The target was a class I SAM-dependent methyltransferase from Shewanella.

Target sequence: MRNYCLGTTIQRKFWRRSLGHWLNQQGWQRGVELGVKSGRSTAAMLSVNPGLQLTGIDLWQNQPGNSAYANNAENERKARRICRRYSGLTLVKGDALQLAGHFANASQDFVFYDLYDYRCSNTEFVTQILRLWYPKIAPGGAIVGRDFDNQDCLRAFADLGLPRPVACIIRGRAHPRLKAVFKPKR

Starting minibinder sequence: MTKEEALEEFEKLEKRTDKADDKLDKAIQKYPAGDPLAKKSDDLIFSILARFDDVDWDKDEEYFDKAVKKLDSDTKELEKMVKELES

A model of the two together, with the target as the first chain:
């Protein structure tokens, strides 16, 4: 019986408030979430960081053959209920590729990348998103994701000449799923 | 209960909570944003979801017993309020 993986399995399953705690450790006050769905991670980040100014971007568009994205009208409604709790949350329905131009460069402390889906993402898509959104991050800020150990993501960072993602250190421990690329301070 | 038993119970409770949230989402649409029961139900579901993510898995069996009992009680309360909103 292989019991030594139970703690890692739990951390990979229950990561949302860990992301919130990591953000709190950085002292960041403004960021963007790319990919919202029903808003569970959105709510977790805001519940740990009630003063956070967060913009969540999602298409809320059905994707045939992917049950997680089959009910996007319901997902959007659930996400928008969160706005009733947190005045710092702005939800924007739209394409992250189109919406990046609405944000000034170096205006965000962080970007949470949650658009990866093994069924429809590829290196080219991830590269396009990173090329558009990495410049929006202020010096000393970061882009963080839960899927950055995927080969499409690793290749995209490499193709852009960006550092390899490193584990988020949360309460002194490396998180097994959350990885980040910090933008250098000048 | 053991860590493994607690994980199993949390997964069962997560499925029940998800089902109740789906029903809440449909039922709440007919109520204005300020409705007290709708707000109370919404507050409870967010508390339950936060609880799933905030469990200290390094604790002892007594902690897990209490955590599961609390989540079960809150989930039952949510299900009751949702049924009232549906009526």
């Amino acid at each position: 019986m292989r019991n030594y993986c139970l703690g890692t399995t739990i951390q990979r399953k229950f990561w949302r408030r860990s992301l919130g705690h990591w953000l709190n450790q950085q002292g960041w006050q403004r960021g963007v979430e790319l990919g919202v769905k029903s808003g569970r991670s959105t709510a977790a980040m805001l519940s740990v960081n009630p003063g956070l100014q967060l913009t969540g971007i999602d298409l809320w568009q059905n994707q045939p053959g992917n049950s997680a994205y089959a009910n996007n009208a319901e997902n959007e409604r659930k996400a928008r209920r969160i706005c009733r709790r947190y005045s710092g949350l702005t939800l924007v329905k739209g394409d992250a590729l189109q919406l990046a131009g609405h944000f000034a460069n170096a205006s965000q402390d962080f970007v949470f990348y949650d658009l990866y889906d093994y069924r429809c993402s590829n290196t080219e898509f991830v590269t396009q998103i990173l090329r558009l959104w990495y410049p929006k991050i202020a010096p000393g800020g970061a882009i963080v994701g839960r899927d950055f150990d995927n080969q499409d993501c690793l290749r995209a960072f490499a193709d852009l000449g960006l550092p390899r993602p490193v584990a988020c250190i949360i309460r002194g421990r490396a998180h097994p799923r959350l990885k980040a690329v910090f933008k250098p301070k000048r | 209960m053991t860590k493994e038993e607690a994980l199993e119970e949390f997964e069962k409770l997560e499925k029940r909570t998800d089902k109740a949230d789906d029903k809440l989402d449909k039922a709440i649409q007919k109520y204005p944003a300020g409705d007290p029961l709708a707000k109370k139900s919404d507050d409870l579901i967010f508390s339950i979801l936060a609880r799933f993510d905030d469990v200290d898995w390094d604790k002892d069996e007594e902690y897990f017993d209490k955590a599961v009992k609390k989540l079960d009680s809150d989930t039952k309360e949510l299900e009751k309020m949702v049924k009232e909103l549906e009526s």

All structures and outcomes described here were predicted by computation, not measured, and real binding may differ.

## Design 1: positions 14 and 57

With glutamine in place of Glu14 and lysine in place of Trp57, the binder was predicted to bind worse than the starting design. Glu14, on the first helix, had formed salt bridges with the target's Lys13 and Arg40, while Trp57, in a loop, had rested against the target's Ile10 and Phe14. The variant could not be placed reliably on the target. Losing either the charge pairing or the hydrophobic contact could have been responsible, and the starting design remained the parent.

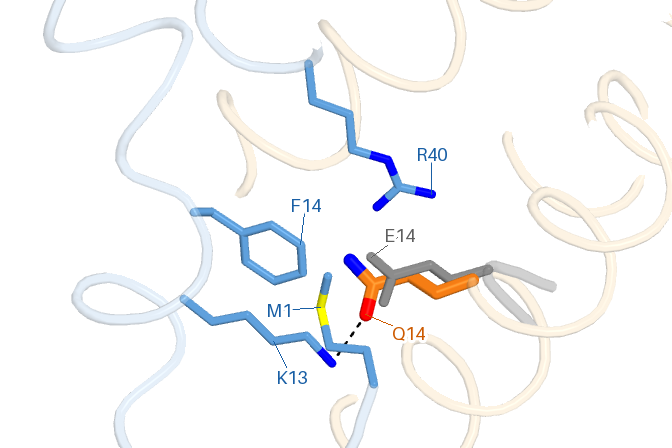
Glutamine in place of Glu14 near the target's Lys13, Phe14 and Arg40, with the old side chain gray, the new one orange and target residues blue. Here and below, any dashes link polar atoms that lie close in one sampled model; the text goes by what most predictions agree on, which may be fewer bonds.

## Design 2: position 49

Arginine in place of Leu49, on the second helix, raised computed binding greatly. The leucine had only grazed the target's Arg40, whereas the arginine packed against it, and the binder's Asp42 gained a salt bridge to the target's Arg85. Two nearby positive charges would ordinarily repel, but arginines can stack through their flat guanidinium groups, so the closer packing may have outweighed that cost. This design became the parent.

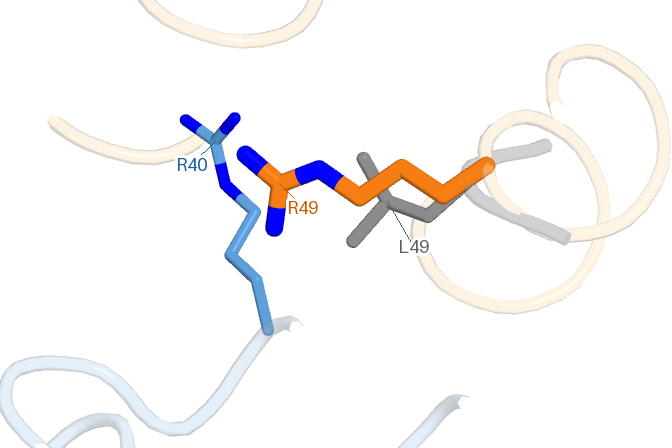
Arginine in place of Leu49, beside the target's Arg40.

## Design 3: positions 21 and 49

Glutamine in place of Asp21, together with aspartate in place of Arg49, gave a far poorer predicted binder, and neither change was kept. Asp21, on the first helix, had paired with the target's Lys78 and Arg81, and Arg49 had lain against the target's Arg40. An aspartate might seem the natural partner for that arginine, yet no dependable complex was obtained. The effects of the two changes could not be separated.

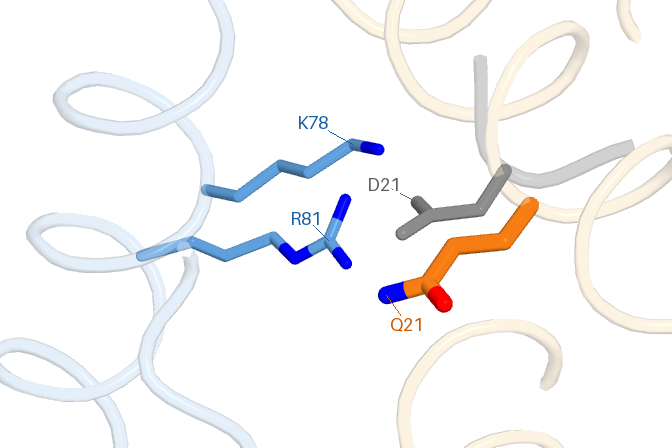
Glutamine in place of Asp21, with the target's Lys78 and Arg81.

## Design 4: positions 18, 29 and 43

This design carried glutamate in place of Asp18, glutamate in place of Gln29 and asparagine in place of Asp43. Computed binding went down, and the parent was retained. Glu18 preserved a salt bridge to the target's Arg40 and Glu29 formed one with its Arg77, but Asn43 made only a hydrogen bond to its Arg85, where aspartate had formed a salt bridge. That lost charge pairing may have mattered, as may a new proximity between two positive residues, the binder's Arg49 and the target's Arg81.

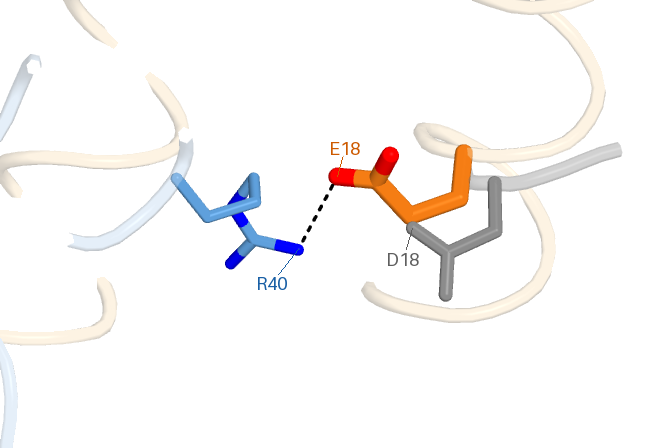
Glutamate in place of Asp18, next to the target's Arg40.

## Design 5: position 24

Phenylalanine in place of Leu24 left predicted binding about the same. The ring lay against the target's Arg81, which the leucine had scarcely reached. Elsewhere, the binder's Asp25 gained a salt bridge to that arginine, while its Asp21 lost one to the target's Lys78. The gains and losses may have cancelled, and the change was not carried forward.

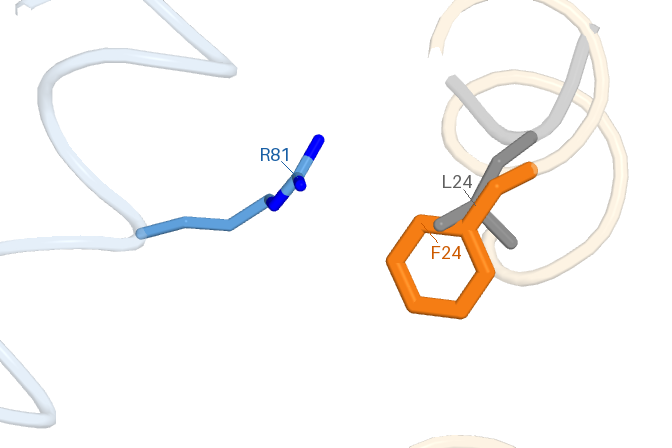
Phenylalanine in place of Leu24, near the target's Arg81.

## Design 6: position 14

On its own, glutamine in place of Glu14 was predicted to be harmless, though it offered no advantage and was not kept. The side chain exchanged a salt bridge with the target's Lys13 for contact with the target's Phe14. This tolerance suggested that replacing Trp57 had been the damaging change in design 1, although the two designs had different parents.

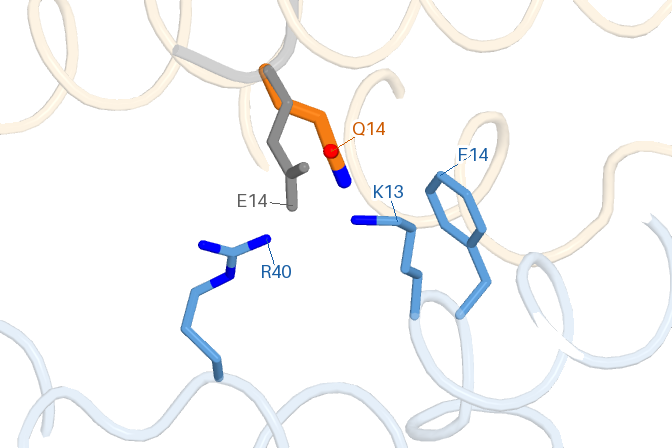
Glutamine in place of Glu14, among the target's Lys13, Phe14 and Arg40.

## Design 7: position 22

Threonine in place of Asp22, on the first helix, was predicted to improve binding. The aspartate had formed a salt bridge with the target's Lys78 but had also sat close to its negatively charged Glu74. Threonine hydrogen-bonded to both and packed against the glutamate. A neutral hydroxyl can both donate and accept hydrogen bonds, which plausibly suited this patch of mixed charge. The design became the new parent.

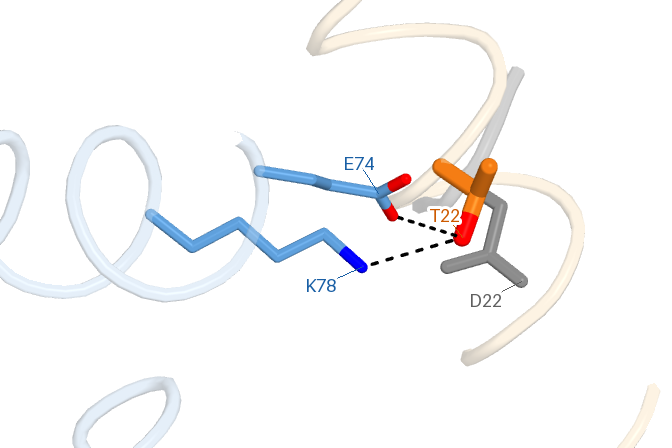
Threonine in place of Asp22, with the target's Glu74 and Lys78.

## Design 8: positions 22 and 49

Aspartate in place of Thr22 and tyrosine in place of Arg49 together lowered computed binding and were discarded. Asp22 recovered its salt bridge to the target's Lys78 but gave up the hydrogen bond to the target's Glu74. Tyr49 still leaned on the target's Arg40, although the binder's Asp18 lost its salt bridge to that residue. Undoing the previous change might alone account for the decline, so the tyrosine's contribution was uncertain.

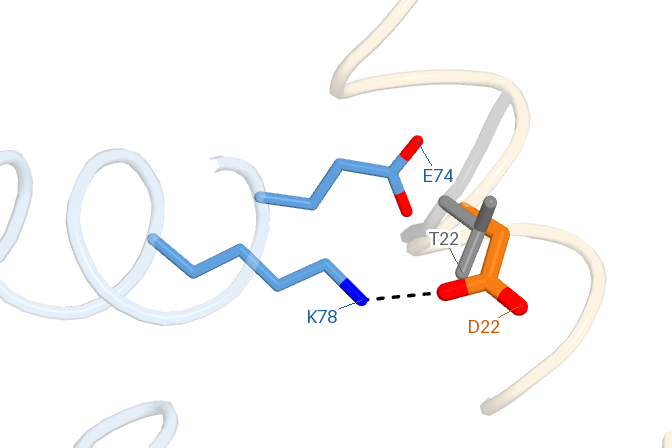
Aspartate in place of Thr22, with the target's Glu74 and Lys78.

## Design 9: positions 14, 43 and 52

A design with alanine in place of Glu14, glutamate in place of Asp43 and glutamate in place of Phe52 was predicted to bind worse. Ala14 lost the salt bridges to the target's Lys13 and Arg40, and Glu43, despite retaining its charge, hardly engaged the target's Arg85. Glu52 merely brushed the target's Phe14, against which the phenylalanine had packed. Each change gave up an interaction, so none could be singled out, and the parent stood.

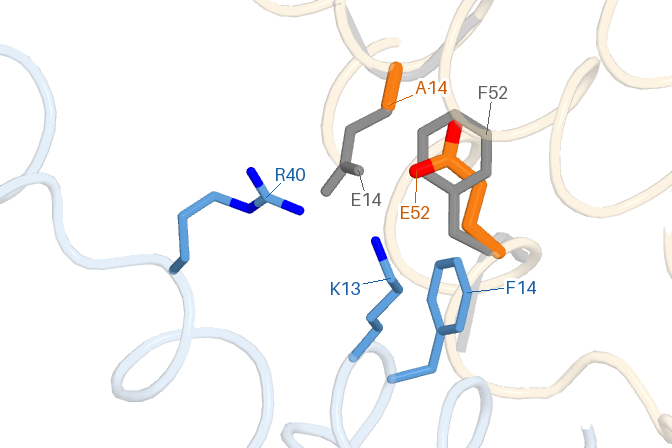
Alanine in place of Glu14 and glutamate in place of Phe52, near the target's Lys13, Phe14 and Arg40.

## Design 10: position 50

Computed binding was essentially unchanged with asparagine in place of Ala50. The new side chain kept the contact with the target's Arg17 and added hydrogen bonds to it and to the target's Ser47. An amide must give up bonds to water to make such contacts, which may explain the lack of a net gain. Alanine was retained.

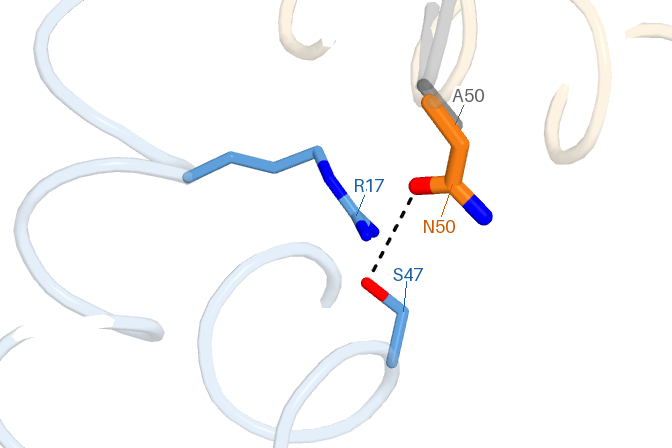
Asparagine in place of Ala50, beside the target's Arg17 and Ser47.

## Design 11: positions 10 and 53

Isoleucine in place of Phe10, combined with glutamine in place of Asp53, produced a better predicted binder. The binder's Ile10 packed against the target's Phe14, which the original ring had only skimmed. Gln53 also reached that phenylalanine, kept the contact with the target's Arg17, and hydrogen-bonded to the target's backbone at Arg16 and Arg17. Better coverage of the aromatic ring may have helped offset a lost salt bridge between the binder's Glu14 and the target's Arg40. Both changes were carried forward, their separate contributions unknown.

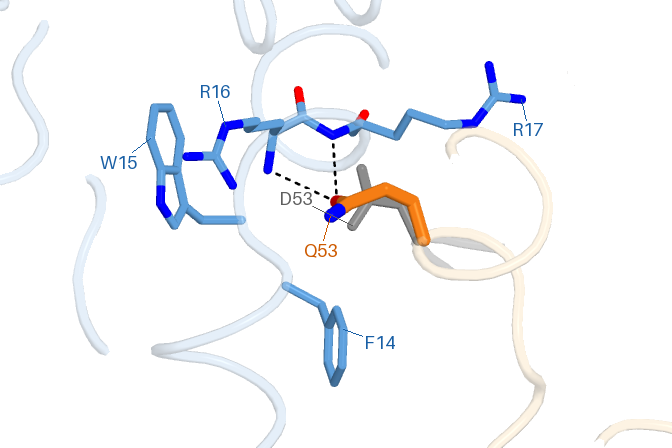
Glutamine in place of Asp53, with the target's Phe14, Trp15, Arg16 and Arg17.

## Design 12: positions 22 and 46

Asparagine in place of Thr22 and glutamine in place of Phe46 made little difference to predicted binding and were not adopted. Asn22 kept a hydrogen bond to the target's Lys78 but not to its Glu74. Phe46 had touched the target's Ala43, Ser47, Arg85 and Tyr86, of which glutamine retained only Arg85. The thinner contacts did not explain the unchanged outcome, which suggested that position 46 did not require an aromatic ring.

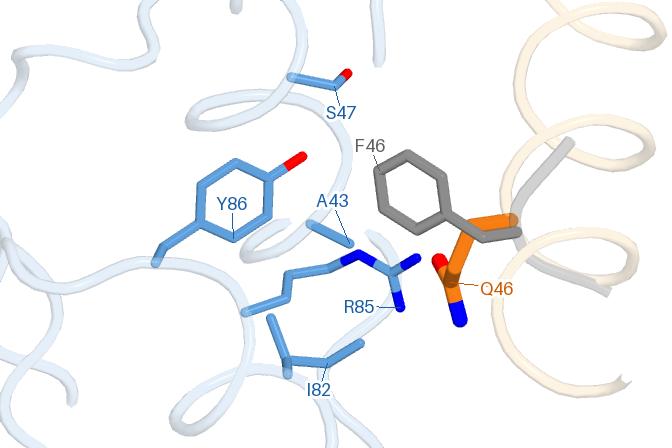
Glutamine in place of Phe46, among the target's Ala43, Ser47, Ile82, Arg85 and Tyr86.

## Design 13: positions 24, 43 and 57

Tryptophan in place of Leu24, glutamate in place of Asp43 and methionine in place of Trp57 were together predicted to impair binding severely. In the parent, Leu24 had lain at the edge of the target's Arg81, Asp43 had paired with its Arg85, and Trp57 had covered its Ile10 and Phe14. The variant had no trustworthy placement, so the cause remained open, although earlier designs altering Asp43 or Trp57 had also fared poorly. All three changes were dropped.

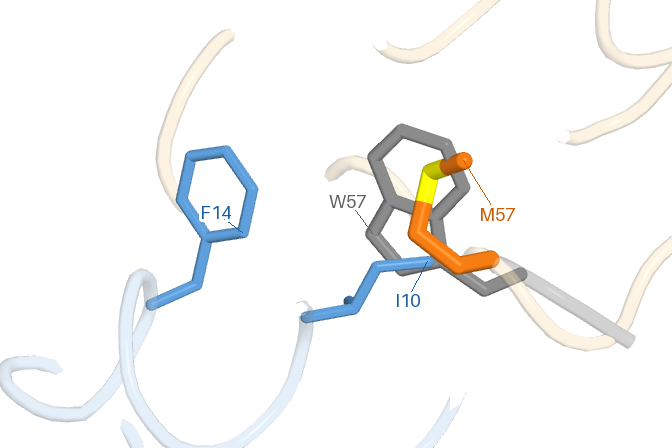
Methionine in place of Trp57 near the target's Ile10 and Phe14, with the variant laid onto the parent's pose.

## Design 14: positions 22 and 25

With serine in place of Thr22 and isoleucine in place of Asp25, computed binding fell sharply, and the parent was kept. No reliable arrangement of the two proteins emerged. Thr22 had hydrogen-bonded to the target's Glu74 and Lys78, and Asp25 had formed a salt bridge with its Arg77. Because serine preserves the hydroxyl while isoleucine removes the charge, position 25 seemed the likelier cause, though this design did not isolate it.

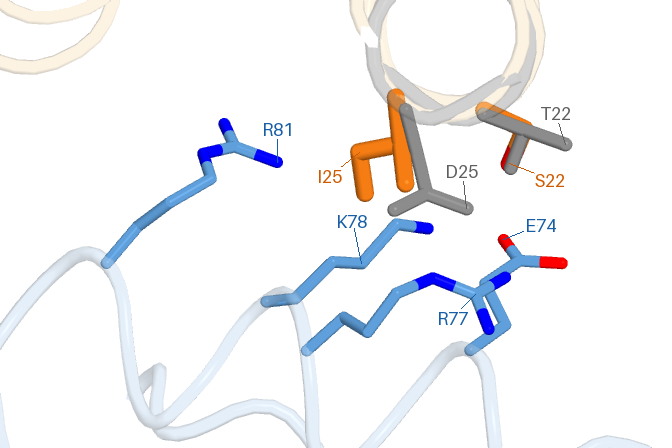
Isoleucine in place of Asp25 and serine in place of Thr22, overlaid on the parent's pose beside the target's Glu74, Arg77, Lys78 and Arg81.

## Design 15: positions 25 and 63

Isoleucine in place of Asp25 was next paired with isoleucine in place of Tyr63, and the design was predicted to bind far worse. Again the binder's position on the target was uncertain. Tyr63, on the third helix, had made no lasting contact with the target, although replacing it might have disturbed the binder's fold. The simpler inference was that removing Asp25, the partner of the target's Arg77, had harmed both this design and the previous one. Neither change was kept.

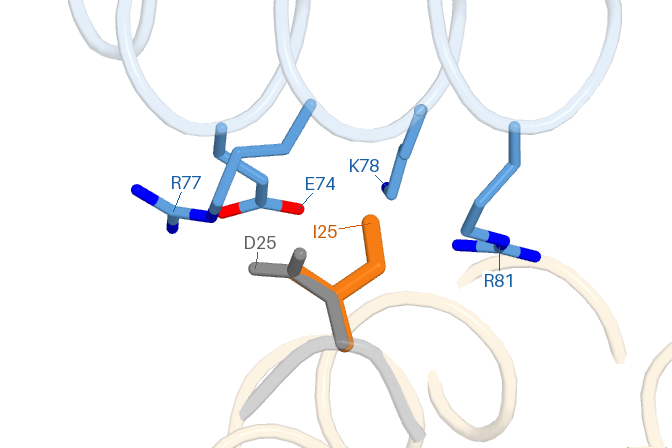
Isoleucine in place of Asp25, superimposed on the parent's pose with the target's Glu74, Arg77, Lys78 and Arg81.

## Design 16: positions 11, 46 and 53

Lysine in place of Glu11, leucine in place of Phe46 and aspartate in place of Gln53 were jointly predicted to be helpful. Lys11 lay against the target's Lys13, as the glutamate had. Leu46 kept contact with the target's Arg85 and reached its Ile82, leaving its Ala43, Ser47 and Tyr86. Asp53 retained the glutamine's contacts except the backbone hydrogen bond to the target's Arg16.

Elsewhere, the binder's Leu24 and Ile28 settled against the target's Arg81, and its Glu14 regained the salt bridge to the target's Arg40. In exchange, the binder's Asp42 lost its salt bridge to the target's Arg85, and its Trp57 no longer met the target's Phe14. A subtle reseating of the helices may have been favorable, but no single change could be credited. This design became the parent.

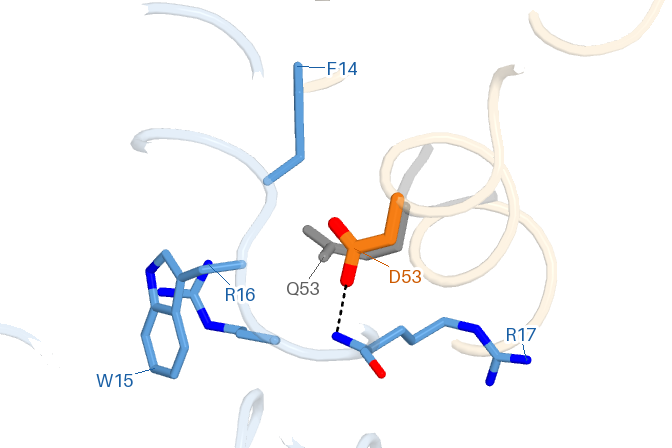
Aspartate in place of Gln53, with the target's Phe14, Trp15, Arg16 and Arg17.

## Design 17: position 25

Tyrosine in place of Asp25 gave a much poorer predicted binder and was not retained. The ring lay across the target's Ala73, Glu74 and Arg77, but the salt bridge to that arginine was gone, and the binder's Leu24 and Ile28 lost contact with the target's Arg81. Together with the isoleucine variants, this isolated change suggested that position 25 needed a small acidic side chain, despite the target's nearby Glu74.

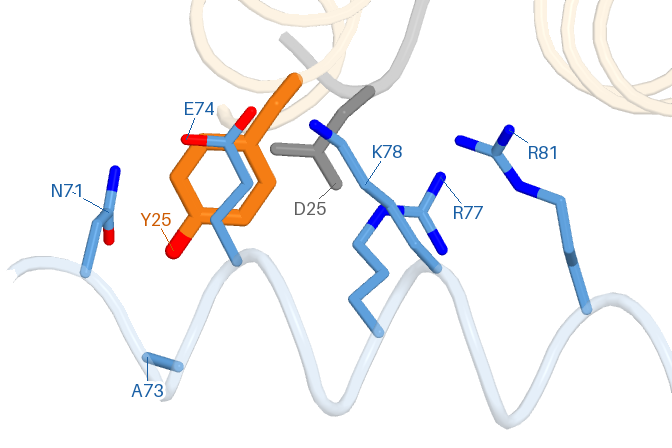
Tyrosine in place of Asp25, near the target's Ala73, Glu74, Arg77, Lys78 and Arg81.

## The resulting binder and the target's preferences

Design 16 ranked highest in the series and was predicted to bind far better than the starting design, with a confidently modelled interface. It differed from the start in carrying Ile10, Lys11, Thr22, Leu46 and Arg49, position 53 having returned to aspartate.

Final sequence: MTKEEALEEIKKLEKRTDKADTKLDKAIQKYPAGDPLAKKSDDLILSIRARFDDVDWDKDEEYFDKAVKKLDSDTKELEKMVKELES

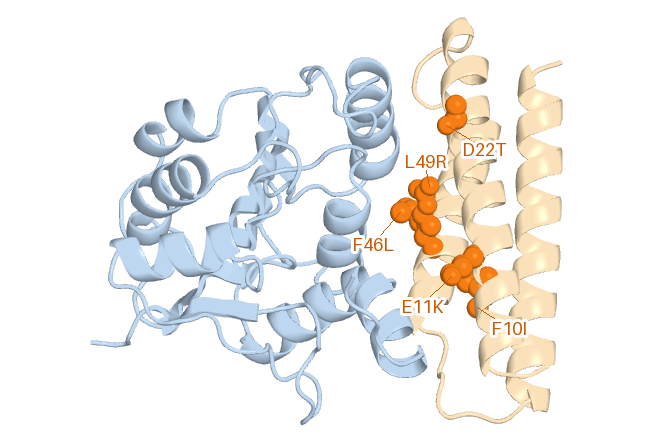
The whole final complex, with the target pale blue, the binder pale orange and the side chains that differ from the start shown as orange spheres.

The predictions favored a binder that met this strongly basic site with acidic residues along two helices. Asp25 paired with the target's Arg77, Asp21 and Asp42 with its Arg81, Asp43 with its Arg85, Glu14 and Asp18 with its Arg40, and Asp54 with its Arg17. The evidence was strongest for Asp25, whereas Glu14 tolerated a neutral amide. Charge pairing was not the whole pattern, however. The predictions preferred neutral threonine to aspartate at position 22, facing the target's Glu74 and Lys78, and strongly preferred arginine to leucine at position 49, against the target's Arg40.

The favored design also covered the target's hydrophobic Ile10 and Phe14, using its own Leu7, Ile10, Phe52 and Trp57, while leucine sufficed at position 46. The clearest thing to avoid was a bulky uncharged residue at position 25. Replacing the binder's Asp21, Asp43, Phe52 or Trp57 also accompanied poorer predicted binding, though always alongside other changes. Added contacts alone, as at positions 24 and 50, did not ensure that computed binding went up.